# Minibinder variants against a Bacillaceae IDEAL domain-containing protein

Target, an IDEAL domain-containing protein from Bacillaceae: MNKFAIDKKLMKQLAAIRNKKKPSEEILNSLYAQAMLEYSIYEYQKNEICNQIDEALEAEDEKRFFVLSTHYNELLDRYRPGKTLFEKGYELNIQFFD

Starting design, a 92-residue minibinder: DELDELPFELEVEDKNGKKRVTKEDVEEFLKDYDPESAKIGKLIIQKALKSVAETSGNADFIKGIFKQLKKTYPDDLEGAPKFIKEIREESQ

Backbone model:
Amino acid sequence: MNKFAIDKKLMKQLAAIRNKKKPSEEILNSLYAQAMLEYSIYEYQKNEICNQIDEALEAEDEKRFFVLSTHYNELLDRYRPGKTLFEKGYELNIQFFD
Amino acid sequence: DELDELPFELEVEDKNGKKRVTKEDVEEFLKDYDPESAKIGKLIIQKALKSVAETSGNADFIKGIFKQLKKTYPDDLEGAPKFIKEIREESQ
Repeated sequence: MNKFAIDKKLMKQLAAIRNKKKPSEEILNSLYAQAMLEYSIYEYQKNEICNQIDEALEAEDEKRFFVLSTHYNELLDRYRPGKTLFEKGYELNIQFFD
Repeated sequence: DELDELPFELEVEDKNGKKRVTKEDVEEFLKDYDPESAKIGKLIIQKALKSVAETSGNADFIKGIFKQLKKTYPDDLEGAPKFIKEIREESQ
């Protein structure tokens, strides 16, 4: 999922929260900031493993490549359910892939 | 005066106990964003710093997050602020 699609999905969820309970701008900004943080944490971890995989391939280190591939799959499994974010009793569920 | 009122947790120690995230690191991250994007960026940073003890994060992790945010959102962070602002104007 690209950045534009994630942002659009996030905006629809924030709009739904606004329409239901009309939280303050501070609450909406906080939920948005939490979502951006969580997406950035996921992407940082994924990119870090991908960079190390590239290094292992360049060095032709097959054992390291296998270990890193396993770590990559473990990361995806950890994020597969998504995350629920909270602010002042409001909830936002975000997904990291389709 | 107004800028000094923002609560920053000033230090996140690495595994060696020496490296940290400073106010200058935060200012460097924010300097290229416009004021509305900087507002959102400050909220993101506050939440990252607040959650360090819960995530086993360290200074390198936090600085990595800054790098990732700049990579993902190089020009601005204003998506939700603009959307929220438009909602407020419609409610009036």

The site is mostly helical. Binder helix 2 lies along target N29 to L37, helix 3 covers target S40, I41 and Y44 and ends near target K3, and helix 4 spans target M11, L14, A15, R18, E25, L28 and Y32. Below, residues belong to the binder unless marked as the target's.

All structures and binding outcomes here are computed, and none has been checked by experiment. Each variant is made from, and compared with, the current lead, which is initially the starting design.

1. T72G with Y73N scores below the starting design. At the end of helix 3, T72 and Y73 both rest against target K3, and Y73 also covers target M36. The variant cannot be placed reliably on the target. Losing the ring's surface or loosening the helix end with glycine could each be responsible.

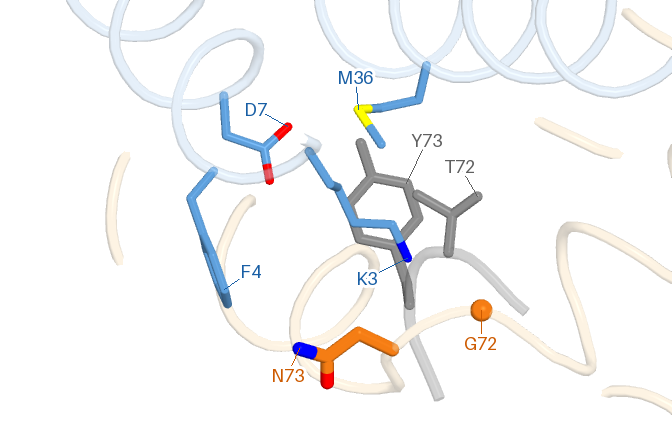
T72G and Y73N near target K3, F4, D7 and M36, with old side chains in gray, new ones in orange and target residues in blue. Throughout, dashed lines are the polar contacts of just the one model drawn; the text counts only contacts that most of the models share.

2. L43T with I65Y is predicted to diminish binding. L43 in helix 2 lies against target N29, while I65 in helix 3 fits among target S40, I41 and Y44. No dependable pose emerges. Threonine offers less nonpolar surface and tyrosine may crowd the space, but their effects are not separated.

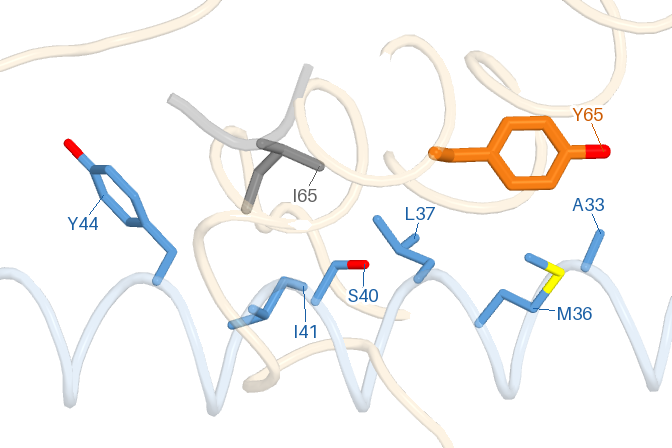
I65Y, laid onto the earlier design's pose, with target L37, S40, I41 and Y44.

3. The helix 2 pair I44L and K47V also scores below the current lead. I44 covers target A33, M36 and L37, and K47 hydrogen-bonds to target S30 while lying along target A33 and Q34. The new binding mode is uncertain. Valine cannot make that hydrogen bond, though leucine's different branching may matter too.

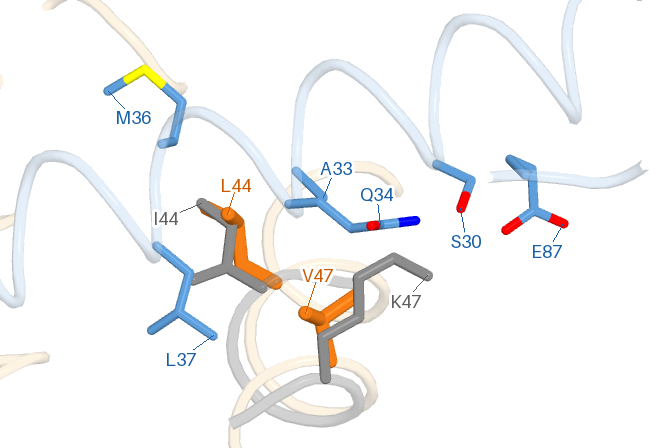
I44L and K47V with target S30, A33, Q34, M36 and L37.

4. F61M scores far above the starting design and becomes the current lead. In helix 3, F61 touches target I41 and Y44, whereas M61 keeps only the latter. Q68 also eases away from target S40, and E36 comes close to the like-charged target E25. These contacts do not explain the gain, although flexible methionine may settle more easily than a rigid ring.

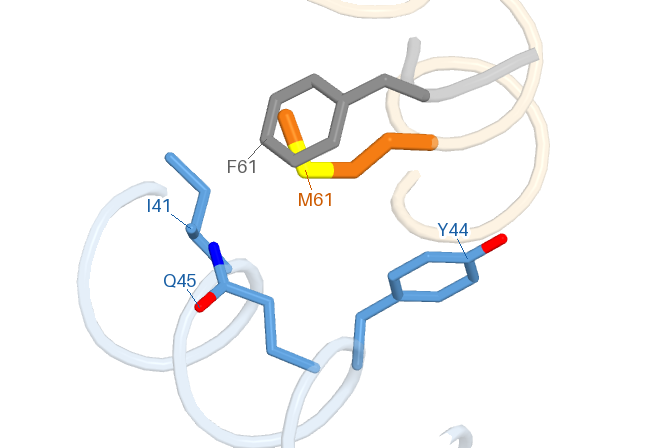
F61M beside target I41, Y44 and Q45.

5. A48M is predicted to diminish binding. In helix 2, both alanine and methionine contact target L37, so the longer side chain finds no new partner. Q68 returns to target S40 and E36 leaves target E25, but the variant still falls short, perhaps because there is little room at position 48.

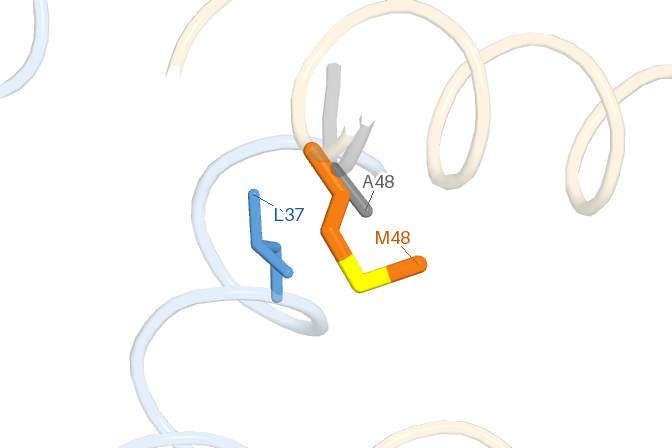
A48M next to target L37.

6. A48L likewise scores below the current lead. Leucine meets the same target L37, with the same side effects at Q68 and E36. Since a branched and an unbranched replacement both lose, this close approach between helices probably suits a small residue. A48 stays.

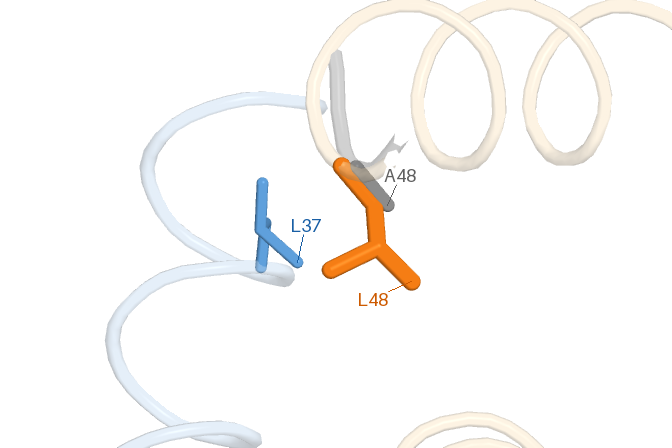
A48L next to target L37.

7. With L77A, the score falls far below the current lead's. L77, in the loop before helix 4, only grazes target Y32, yet the variant has no reliable pose. So slight a contact hardly accounts for this. The leucine may instead support the binder's own fold and help position helix 4.

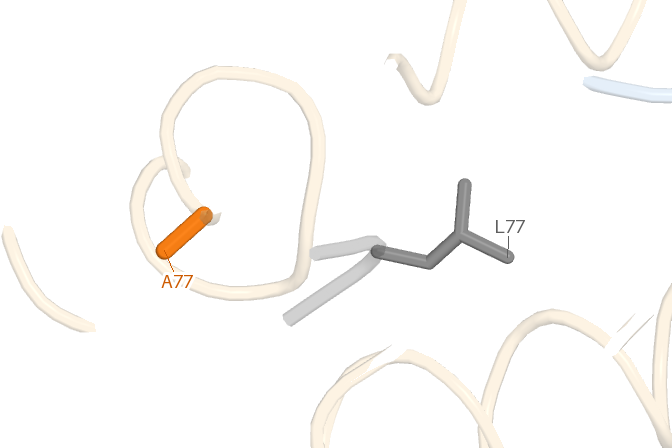
L77A, laid onto the earlier design's pose, with no target residue close enough to draw.

8. E36Y with I44R is predicted to diminish binding sharply. Both are in helix 2, where E36 sits near target E25 and I44 rests on target A33 and M36. Tyrosine removes a potential repulsion, but arginine brings charge to a nonpolar patch. The latter is a plausible cause, unconfirmed because the replacements come together and the pose is uncertain.

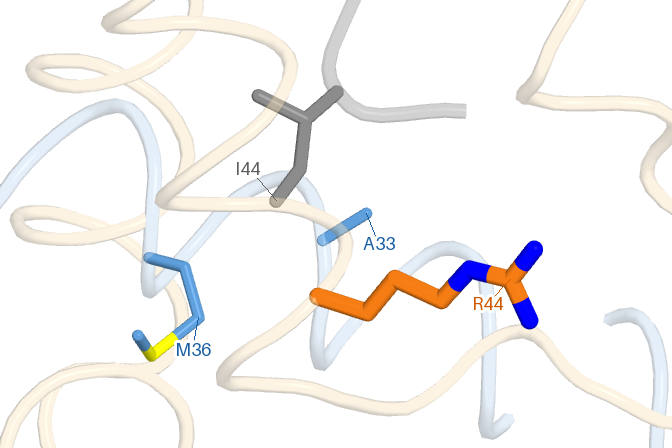
I44R, laid onto the earlier design's pose, with target A33 and M36.

9. I40R with E78A scores far below the current lead. I40 in helix 2 nestles against target N29 and Y32, while loop residue E78 has no consistent partner on the target. The prediction does not settle on a complex. Swapping compact isoleucine for a long, charged side chain is the likelier problem, though E78A may contribute.

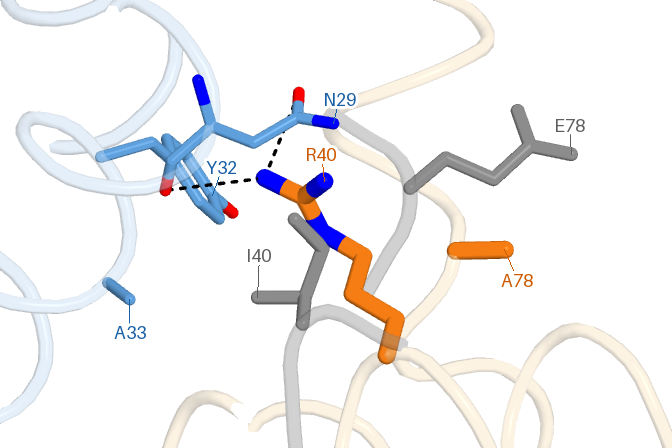
I40R and E78A with target N29, Y32 and A33.

10. Q68A with E86L also lands far below the current lead. Q68 in helix 3 only brushes target S40, E43, Y44 and N47, and E86 in helix 4 makes no lasting contact. The variant has no trustworthy pose, and those sparse contacts leave the size of the loss unexplained.

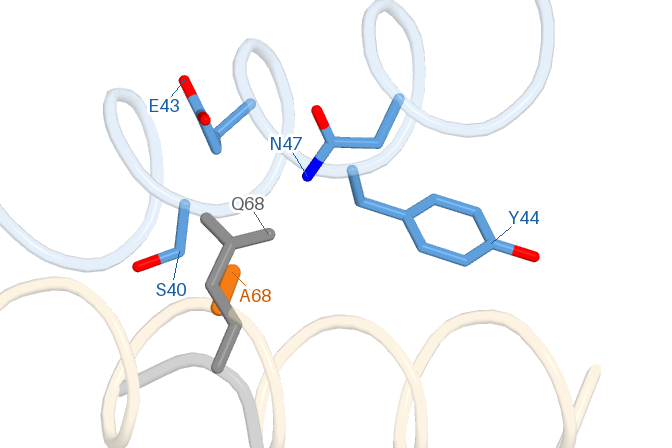
Q68A with target S40, E43, Y44 and N47.

11. K47Y with G64D is predicted to boost binding, and both are carried forward. K47 lies on target Q34 and forms a salt bridge with target E87. Y47 keeps the packing and hydrogen-bonds to target S30, Q34 and E87, pairing a broad ring with a polar tip. In helix 3, G64 hardly reaches target Y44, whereas D64 packs against it and forms a hydrogen bond. M61 also gains target I41, and F83 and I84 gain target R18 and E25, respectively. Either replacement, or both, could supply the benefit.

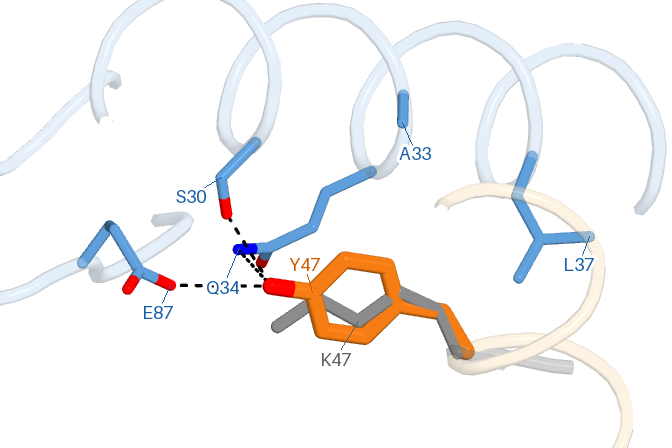
K47Y among target S30, A33, Q34, L37 and E87.

12. S91L scores about level with the current lead and is not kept. At the end of helix 4, serine just skims target K22, while leucine lies against target R18 and K22, whose long side chains offer some nonpolar surface. F83 loses its contact with target R18, which may cancel any gain.

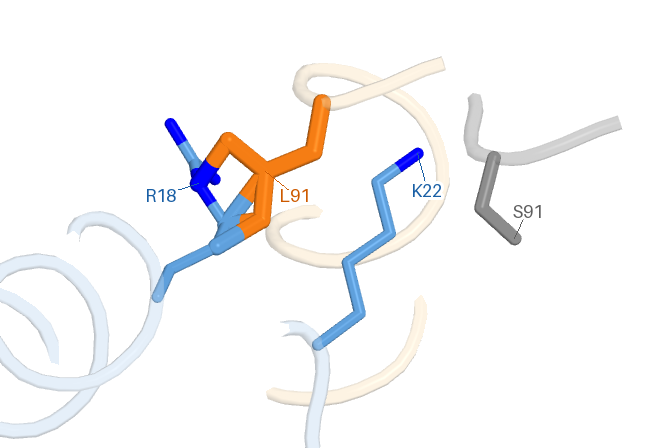
S91L with target R18 and K22, the old binder laid onto the new pose.

13. I44V with P74Y leaves predicted binding essentially unchanged, so the current lead stands. I44 here touches only target A33, while V44, in a shifted pose, also reaches target M36 and L37. Loop position 74 stays clear of the target. Y47 and Y73 gain contacts, but I40 loses target Y32 and T72 loses target K3. A slightly smaller branched residue appears tolerable at 44.

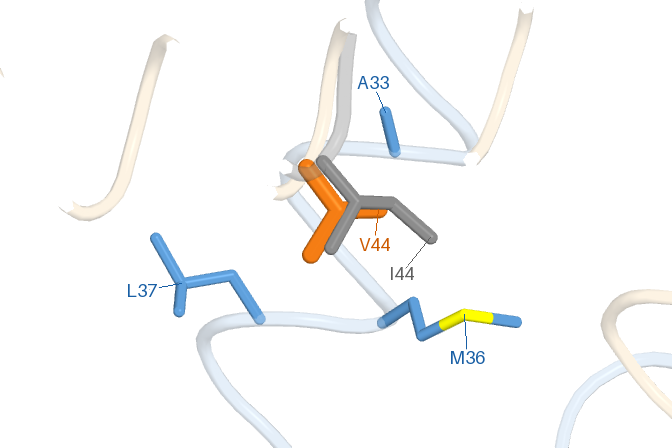
I44V with target A33, M36 and L37.

14. T72M is predicted to diminish binding greatly. Threonine rests on target K3, but methionine reaches instead to target Y39, S40 and E43. Although I44 and Q68 add contacts, M61 loses target I41 and F83 loses target L14. The longer side chain seems to disturb the fit well beyond its own position.

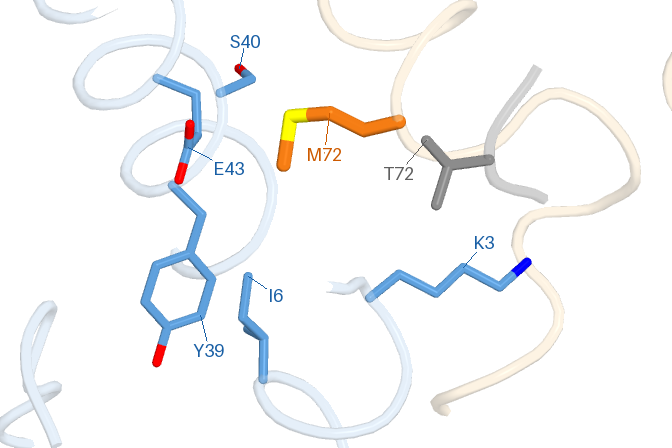
T72M with target K3, Y39, S40 and E43.

15. Y73D scores far below the current lead. This loop tyrosine covers target K3 and M36 and hydrogen-bonds to target D7, whereas aspartate keeps no steady contact. The pose shifts, D64 loses its hydrogen bond to target Y44, and I65 leaves target S40 and I41. Aspartate lacks the ring's reach and may be repelled by target D7, so Y73 probably helps hold helix 3 in place.

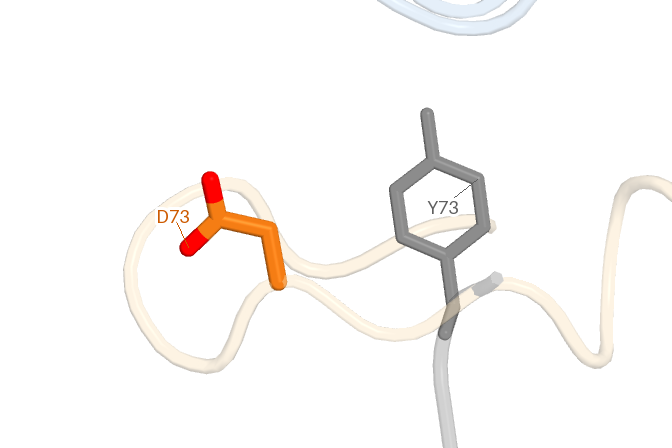
Y73D, with the old binder laid onto the new pose and no target residue close enough to draw.

16. S51F with R88V scores above the current lead and takes its place. S51 in helix 2 has no regular partner, while F51 reaches target I41, a good nonpolar match. In helix 4, both R88 and V88 lie against target E25. E78 gains a salt bridge with target K3, Y47 gains target A33 and K85 gains target E25, although F83 loses target L14, A15 and R18. The new phenylalanine contact is an appealing explanation, but neither replacement is tested alone.

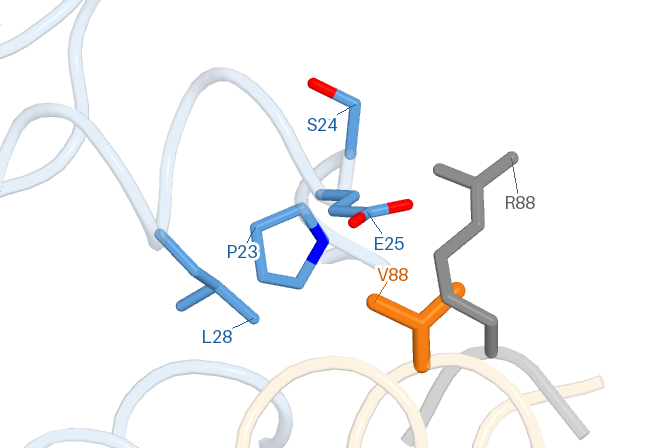
R88V with target P23, S24, E25 and L28.

17. E36D with I44A is predicted to diminish binding severely. The shorter D36 no longer approaches target E25, but A44 scarcely reaches target A33, which I44 covers. The pose moves: Y47 loses its hydrogen bond to target Q34, M61 leaves target Y44 and I65 leaves target S40. Alanine may be too small to seat helix 2, though E36D could share the responsibility.

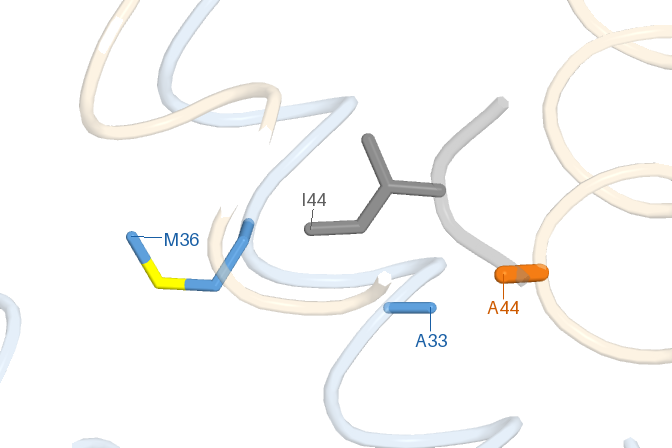
I44A with target A33 and M36.

18. Q68I with T72M, both in helix 3, scores far below the current lead. Q68 only skims target Y44, whereas I68 packs against target S40, E43 and Y44, and M72 this time keeps threonine's contact with target K3. However, D64 loses its hydrogen bond to target Y44 and nears the like-charged target E48, while I65 trades target I41 and Y44 for target L37. T72M is already unfavorable alone, so the effect of Q68I remains unclear.

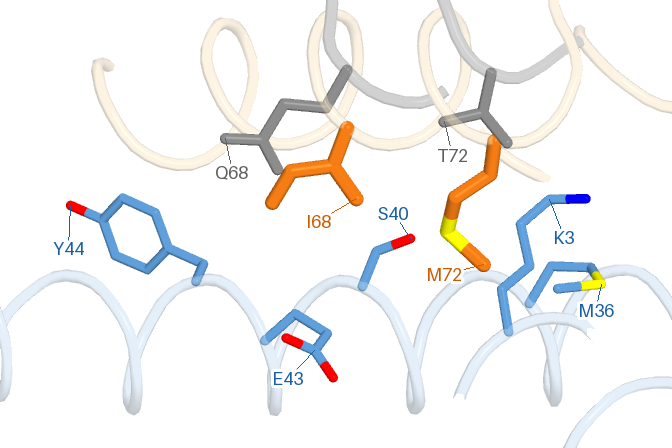
Q68I and T72M with target K3, M36, S40, E43 and Y44.

The best design is variant 16, which carries K47Y, S51F, F61M, G64D and R88V. It scores far above the starting design, and its interface is predicted with confidence.

Final sequence: DELDELPFELEVEDKNGKKRVTKEDVEEFLKDYDPESAKIGKLIIQYALKFVAETSGNADMIKDIFKQLKKTYPDDLEGAPKFIKEIVEESQ

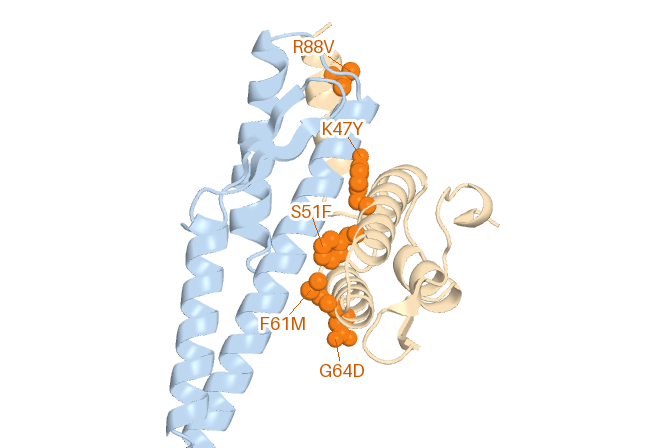
The final complex, with the target in pale blue, the binder in pale orange and side chains that differ from the start as orange spheres.

For this target, the predictions favor closely fitted nonpolar side chains along the helical stretch from target Y32 to Y44. These are isoleucine at 40 against target Y32, isoleucine or possibly valine at 44 over target A33, alanine at 48 against target L37, and I65 and M61 on target I41 and Y44. Methionine is preferred to phenylalanine at 61. F51 adds cover for target I41, and I84 and I87 meet target L28 from helix 4.

Around this core, the predictions favor side chains that both pack and hydrogen-bond: Y73 toward target K3, D7 and M36, Y47 toward target S30, Q34 and E87, and D64 toward target Y44. Support for Y47, D64, F51 and V88 comes only from paired replacements. At the edges, E78 and E90 form modelled salt bridges with target K3 and R18.

The predictions argue against larger residues at 48, methionine at 72, aspartate at 73, and trimming L77 despite its minimal contact with the target. Arginine at 40 or 44 and alanine at 44 also look unfavorable, though each is seen only alongside another replacement. Extra contacts at one position are no guarantee of better predicted binding, particularly when others are lost elsewhere.